Q: The target is the SecDF P1 head subdomain-containing protein from Alloalcanivorax, possibly just one domain of it: MWRCVWGILFAVSATATMAAEPNPVAKQGEAFRVSPACLASAEAGVEDQTGLPVLYIRLDGAGGELLHDFTASRVGHTMRLVDGSGEPLMASAPVIQSPLDRALMLTGFESRREAEAVAKRLRRGDGACGPL

The starting binder is a nanobody, numbered sequentially along its chain: QVKLQESGGGLVQPGESLTLSCAVSVRSISDYALGWYRQAPGKQREMVASIYAFGLPAYLDSVKGRFTVSRDNTKNTVKLQMNSLKPEDTAIYYCNARDLGSPKGDKYWGQGTQVTVSS

A model of the two together, with the target as the first chain:
């Protein structure tokens, strides 16, 4: 009688998740959407004073008020500017140094060509302007 | 129509510090890129530091780690802290404001303040 070994299969679901993942830094900034809904103009250029590629953005009156209200209480914090699809306009999330109004000059582009590409994306985006 | 007034220049020894200040006569400095430029005799005016309402300051490579630009939002002032001063830093220092509302925005200059670092 050599066939009475009952292998009792206990499936132990080991879903033990090891230590918590480090907190990603790049996700903590507040986001503000810029889209055709509030975009008055976007123009790539080179800032004379620094020689760096830049993107000049001007919001309409309503967009400027939204941005001012959002930034006035967030001086010293970081902010991400995003297009209609949620894609960042800049590689970084810069610090708000003072309340913003309608006029923005974005920096951190590798070239004027990159800044121009971002300007084109802004003109084609969807969604309302404002905090996400 | 924008008025800029610098102060804090003077004569110092190498390794000493100075703080330059610029009062900006505008309703809100948020609409301006603000900066410090310098011009030594026989040289072109060069950007020393720039500060923006949004984003990191920019510095001339030769002053990085020694100079710090900052703003006081309540007093509409821009400051330049200059540490570890060298004879090469001798120049007239100008405060500058540029209107962010235009891609070719108007530039405004102060009268300048002399900084002399004697050896």
């Amino acid at each position: 009688m050599w066939r009475c070994v009952w292998g009792i299969l206990f499936a132990v679901s080991a879903t033990a998740t090891m230590a918590a993942e480090p907190n990603p830094v790049a996700k903590q900034g507040e986001a503000f959407r810029v889209s055709p809904a509030c975009l008055a103009s976007a123009e790539a250029g080179v800032e004379d004073q620094t020689g760096l590629p830049v993107l000049y953005i001007r919001l309409d009156g309503a967009g400027g008020e939204l941005l001012h209200d959002f930034t006035a209480s967030r001086v010293g914090h970081t902010m991400r500017l995003v297009d209609g699809s949620g894609e960042p306009l800049m590689a970084s999330a810069p610090v708000i140094q003072s309340p913003l109004d309608r006029a923005l000059m974005l920096t951190g582009f590798e070239s004027r060509r990159e800044a121009e590409a971002v300007a084109k994306r802004l003109r084609r985006g969807d969604g309302a302007c404002g905090p996400l | 129509q924008v008025k800029l007034q610098e102060s804090g220049g003077g004569l110092v020894q190498p390794g000493e510090s100075l703080t330059l200040s610029c009062a900006v006569s505008v309703r809100s400095i948020s609409d301006y890129a603000l900066g410090w430029y310098r011009q030594a005799p026989g040289k072109q005016r060069e950007m020393v530091a720039s500060i923006y309402a949004f984003g990191l300051p920019a510095y001339l490579d030769s002053v990085k780690g020694r100079f710090t630009v900052s703003r006081d939002n309540t007093k509409n002032t821009v400051k330049l802290q200059m540490n570890s001063l060298k004879p090469e830093d001798t120049a007239i220092y100008y405060c500058n404001a540029r209107d962010l509302g235009s891609p070719k925005g108007d530039k405004y200059w102060g009268q300048g303040t002399q900084v002399t670092v004697s050896s």

A: All structures and binding outcomes here are computed; none is measured.

Q: The first variant takes the binder's Asp31 to Tyr in CDR1, where it lies near the like-charged target Asp101. What happens?

A: Predicted binding is essentially unchanged, so the starting design remains the incumbent, the best so far. Tyrosine hydrogen-bonds to Asp101 and packs against it, but relieving the apparent repulsion brings no clear benefit.

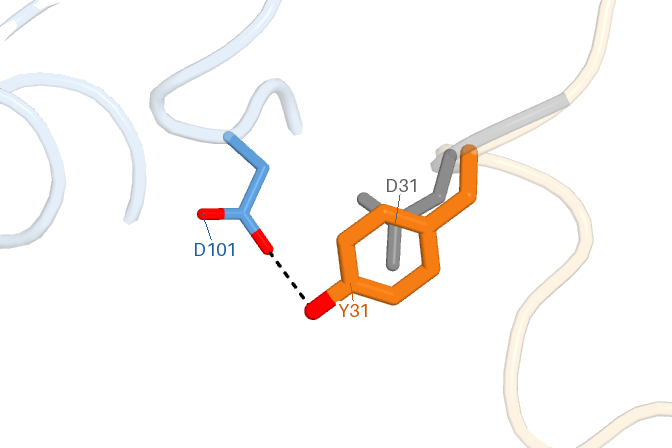
Asp31 to Tyr beside target Asp101, with the old side chain gray, the new one orange and target residues blue. Dashes in these pictures mark polar contacts in a single prediction; some don't hold up in repeat predictions, and the text doesn't count them.

Q: The binder's Arg98, in CDR3, packs against target Glu47 and forms a salt bridge with it. What about Arg98 to Tyr?

A: It ranks lower. No reliable pose emerges, so blaming the lost positive charge is only an inference.

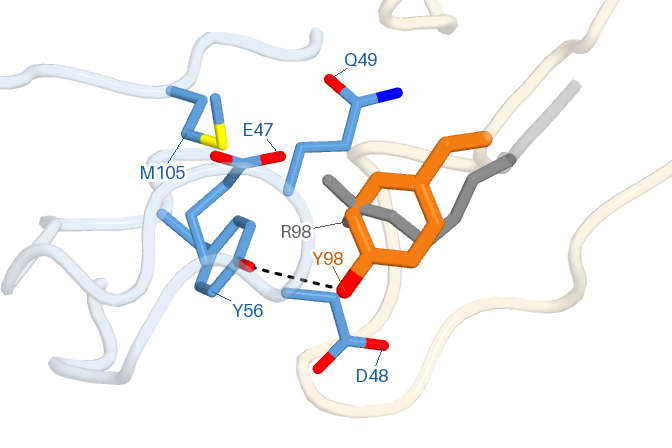
Arg98 to Tyr near target Glu47, Asp48 and Gln49.

Q: In CDR2, Phe54 lies against a hydrophobic target patch of Met79, Leu81, Pro94, Ile96, Leu100 and Leu106. How does Phe54 to Ile fare?

A: It ranks level and is not kept. Isoleucine packs against only Pro94 and Leu100, suggesting that the ring's wider reach is dispensable.

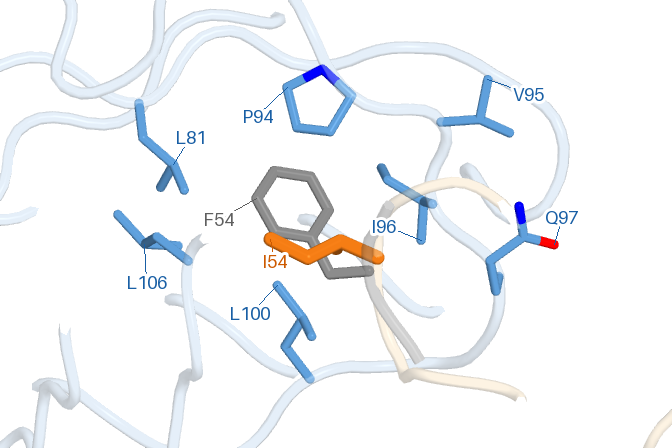
Phe54 to Ile near target Pro94, Ile96 and Leu100.

Q: And Lys107 to Gln, at the CDR3 residue that forms a salt bridge with target Asp48?

A: The predicted effect is neutral. Glutamine merely grazes target Gln49, so the bridge seems to contribute little. Lysine stays.

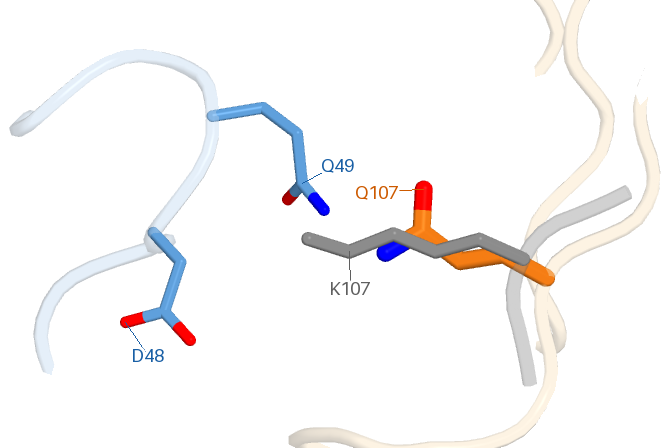
Lys107 to Gln near target Asp48 and Gln49.

Q: What about Phe54 to Leu, on that same hydrophobic patch?

A: It is predicted to improve binding greatly and becomes the incumbent. Leucine packs against target Pro94, Ile96 and Leu100. In CDR1, Ser30 gains packing on target Leu100 and Asp101, and Asp31 bonds to the backbone of target Arg102, although the Arg98 salt bridge and a CDR3 hydrogen bond to target Arg58 disappear. Since isoleucine gives no such gain, shape probably matters: leucine branches farther from the backbone and may let both loops settle better.

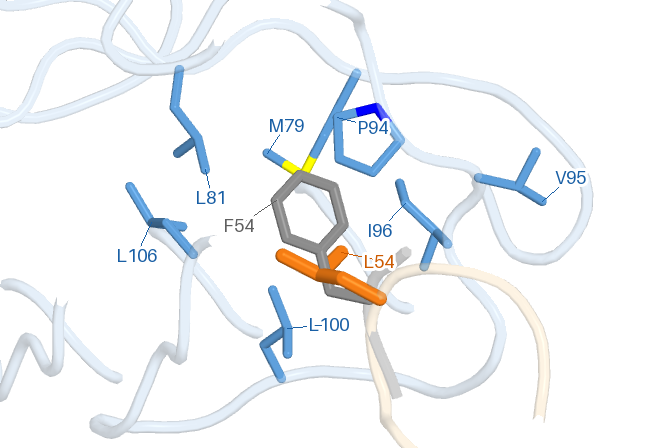
Phe54 to Leu near target Pro94, Ile96 and Leu100.

Q: The binder's own Leu100, in CDR3, rests on target Ala103 and Met105. What does Leu100 to Ala do?

A: It comes out ahead in the prediction and is carried forward. Alanine still touches Met105, while the binder's Arg98 regains its bridge to Glu47 and Leu54 reaches target Met79. Less bulk may allow a closer fit.

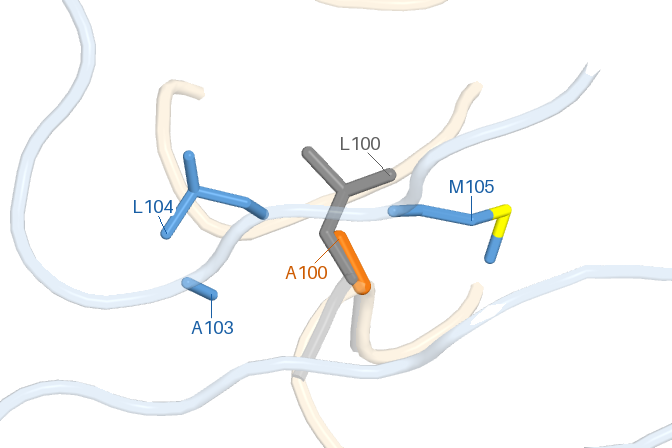
Binder Leu100 to Ala near target Ala103 and Met105.

Q: Tyr52, in CDR2, also packs against target Met105. How about Tyr52 to Arg?

A: The predicted effect is strongly negative. Arginine keeps the Met105 contact and pairs with target Glu47, but the binder's Arg98 loses that partner and Ala100 leaves Met105. The edit seems to trade one salt bridge for another while sacrificing a useful ring.

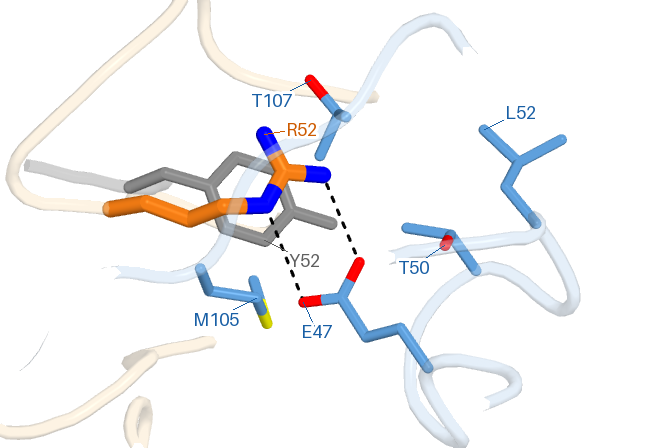
Tyr52 to Arg near target Glu47 and Met105.

Q: Ala33, in CDR1, touches target Met105 too. What follows from Ala33 to Val?

A: This variant ranks higher and takes over as incumbent. Valine packs against Met105, and although the binder's Ala100 loses that contact, Tyr52 now hydrogen-bonds to the backbone of target Ala103 and Met105. The extra nonpolar bulk may fill space and help position the tyrosine.

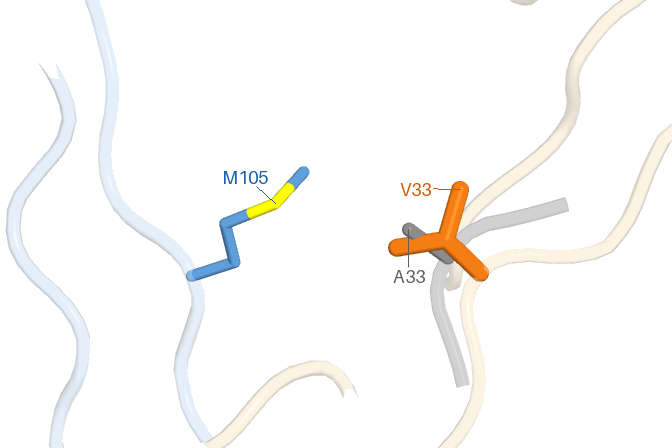
Ala33 to Val against target Met105.

Q: What about Ala58 to Tyr, at a CDR2 position with no lasting target contact?

A: Predicted binding holds steady, and alanine stays. Tyrosine finds no lasting contact either, presumably because the position lies outside the interface.

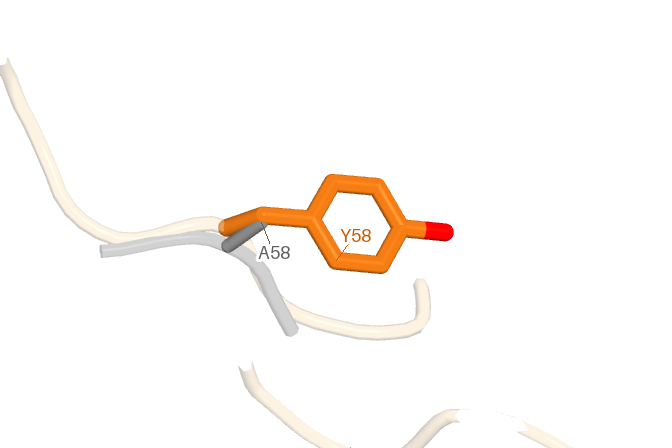
Ala58 to Tyr, with no target residue close enough to draw.

Q: The incumbent's Leu54 contacts target Met79, Pro94, Ile96 and Leu100. What does Leu54 to Gly do?

A: It is predicted to impair binding. Glycine only brushes Leu100, and the neighbouring Gly55 loses its backbone hydrogen bonds to target Val95 and Gln97. Leucine probably both covers the patch and steadies the loop.

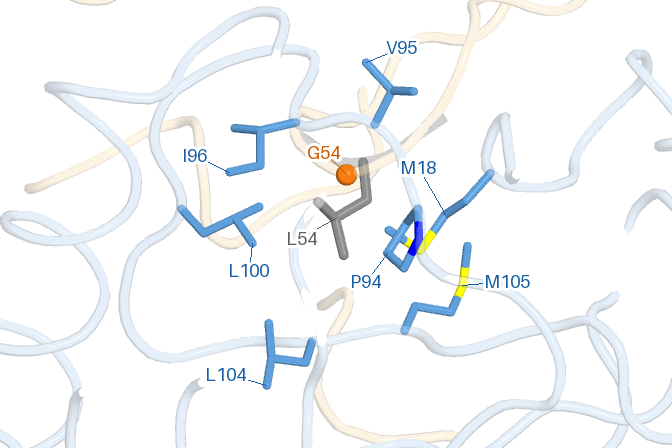
Leu54 to Gly near target Pro94, Val95, Ile96 and Leu100.

Q: The binder's Gly101, in CDR3, lightly touches target Ser41, Tyr56, Ile57, Arg58 and Ala103. How does Gly101 to Trp fare?

A: It comes out far behind in the prediction. Tryptophan packs against target Arg58, Arg102 and Ala103, but CDR1 loses the Ser30 packing and Asp31's bond to the Arg102 backbone. A side chain here may prop the surfaces apart.

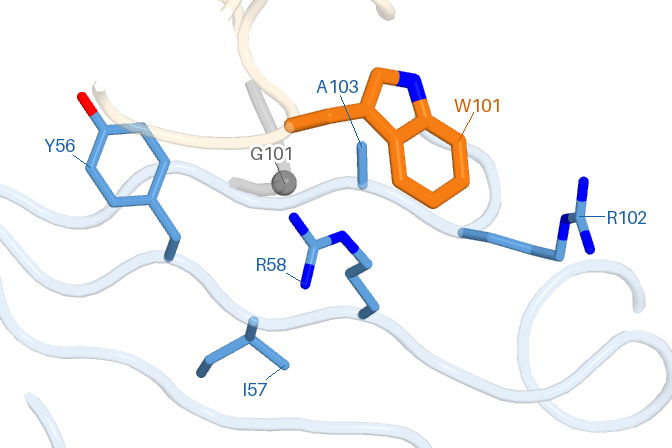
Gly101 to Trp near target Arg58, Arg102 and Ala103.

Q: Ser28, in CDR1, hydrogen-bonds to target Asp101. What about Ser28 to His?

A: The ranking hardly moves, so serine stays. Histidine keeps the bond and adds packing on Asp101, but the binder's Ser30 loses its packing, perhaps cancelling any gain.

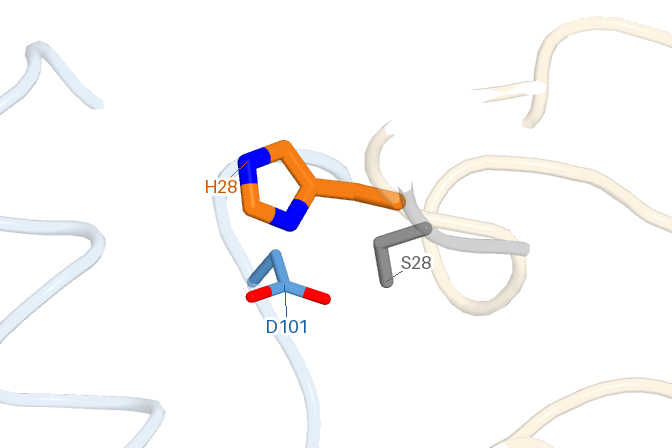
Ser28 to His beside target Asp101.

Q: Ala53, in CDR2, pairs its backbone with target Gln97 and Ser98 and packs against target Leu100. And Ala53 to Met?

A: The predicted effect is negative. Methionine keeps those contacts, but the binder's Tyr52 loses its bond to target Ala103, and Tyr37 its bond to target Gln49. The longer side chain may nudge the binder out of position.

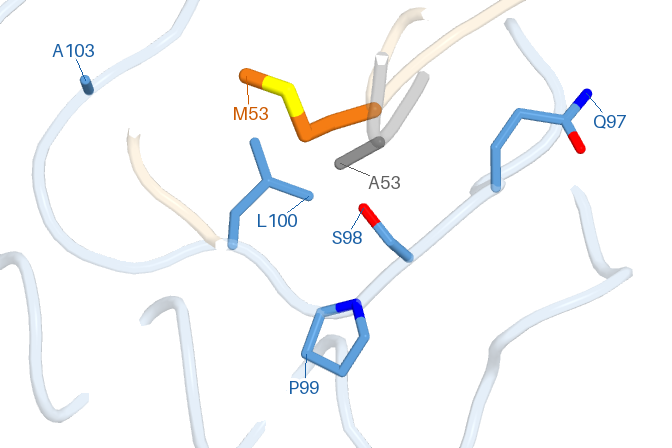
Ala53 to Met near target Gln97, Ser98 and Leu100.

Q: What about Gly101 to Tyr, replacing the glycine that skims the target around Arg58 and Ala103?

A: It ranks far lower. Tyrosine packs against Ala103, the pose shifts, and the binder's Ser28 and Ser30 lose contacts with the target's Pro99 to Asp101 stretch. Crowding is again a plausible cause.

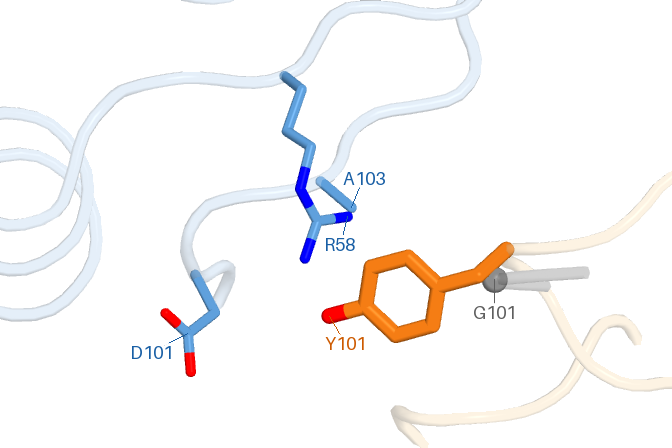
Gly101 to Tyr near target Arg58, Asp101 and Ala103, with the old binder laid onto the new pose.

Q: And Ser28 to Gly, at the serine bonded to target Asp101?

A: The prediction is about the same, and the incumbent stands. Glycine makes no stable contact, so that hydrogen bond appears optional.

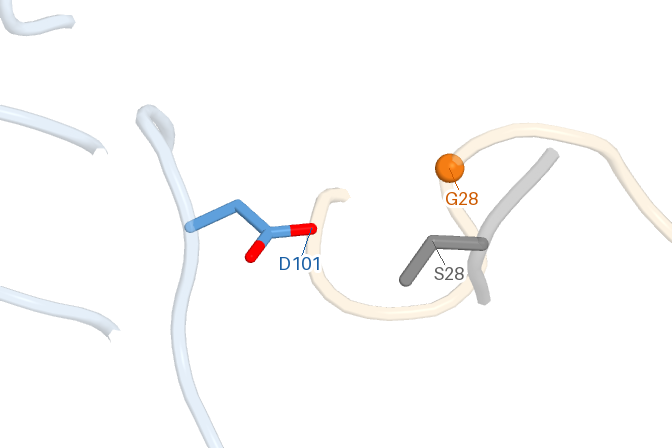
Ser28 to Gly beside target Asp101.

Q: Ser50, in CDR2, just grazes target Gln49. What does Ser50 to Arg do?

A: It comes out behind in the prediction. Arginine packs against Gln49 and forms a salt bridge with target Glu47. The binder's Tyr52 also bonds to Glu47, giving up its bonds to the Ala103 and Met105 backbone, which may be worth more.

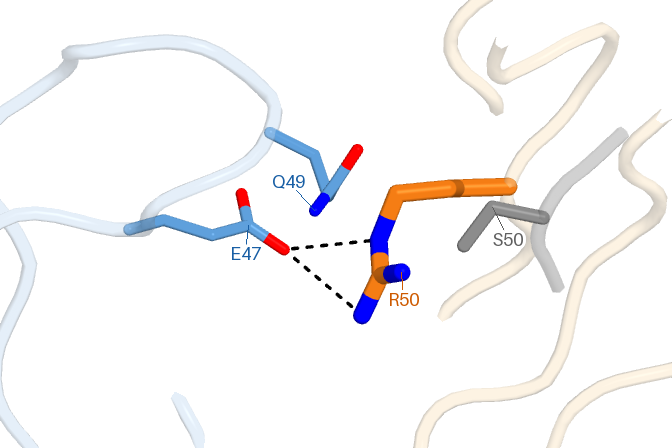
Ser50 to Arg near target Glu47 and Gln49.

Q: How about Gly101 to Leu, again at the light contact around target Arg58 and Ala103?

A: It is predicted to impair binding severely. Leucine packs against both residues, while the binder's Ser28 and Ser30 lose contacts. Aliphatic and aromatic replacements fare alike, suggesting too little room or a backbone shape that needs glycine.

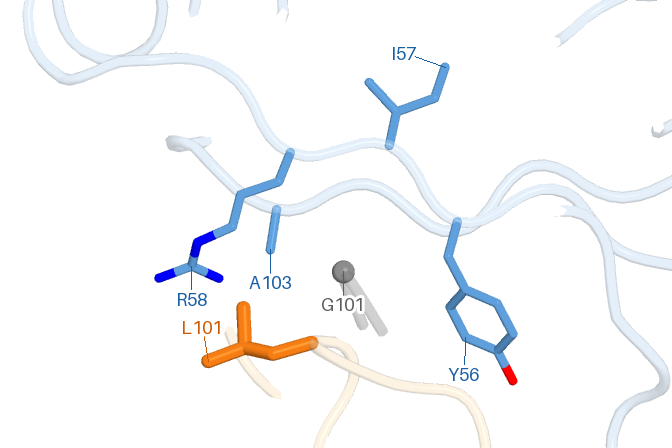
Gly101 to Leu near target Arg58 and Ala103.

Q: Which design is best overall?

A: The one combining Phe54 to Leu, Leu100 to Ala and Ala33 to Val. It ranks far higher than the start, with a confidently predicted interface. Its sequence is: QVKLQESGGGLVQPGESLTLSCAVSVRSISDYVLGWYRQAPGKQREMVASIYALGLPAYLDSVKGRFTVSRDNTKNTVKLQMNSLKPEDTAIYYCNARDAGSPKGDKYWGQGTQVTVSS

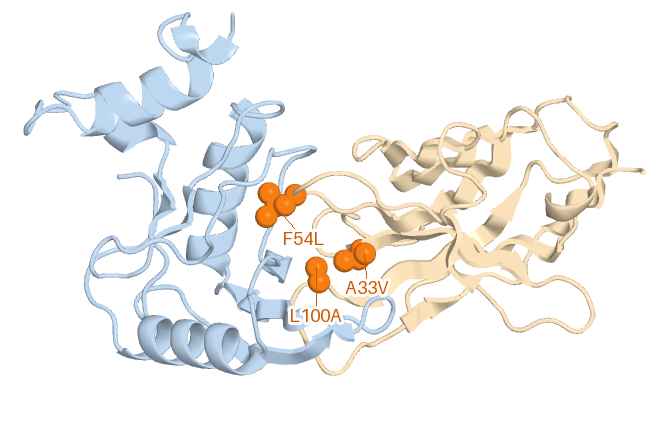
The final complex, with the target pale blue, the binder pale orange and the changed side chains as orange spheres.

Q: What does this target want from a binder?

A: The predictions favor leucine at binder position 54, against target Met79, Pro94, Ile96 and Leu100, flanked by Ala53 and Gly55, whose backbones pair with the target from Val95 to Ser98. Around target Met105 they favor valine at 33, tyrosine at 52 and a small alanine at 100. In CDR3 they favor glycine at 101 and, less certainly, arginine at 98 facing target Glu47. Binder positions 28, 31, 58 and 107 tolerate the edits tried.

They disfavor bulk at binder positions 53 and 101, stripping the side chain from 54, and arginine at 50 or 52. A new contact or salt bridge is a poor guide on its own, since it often comes with lost contacts elsewhere.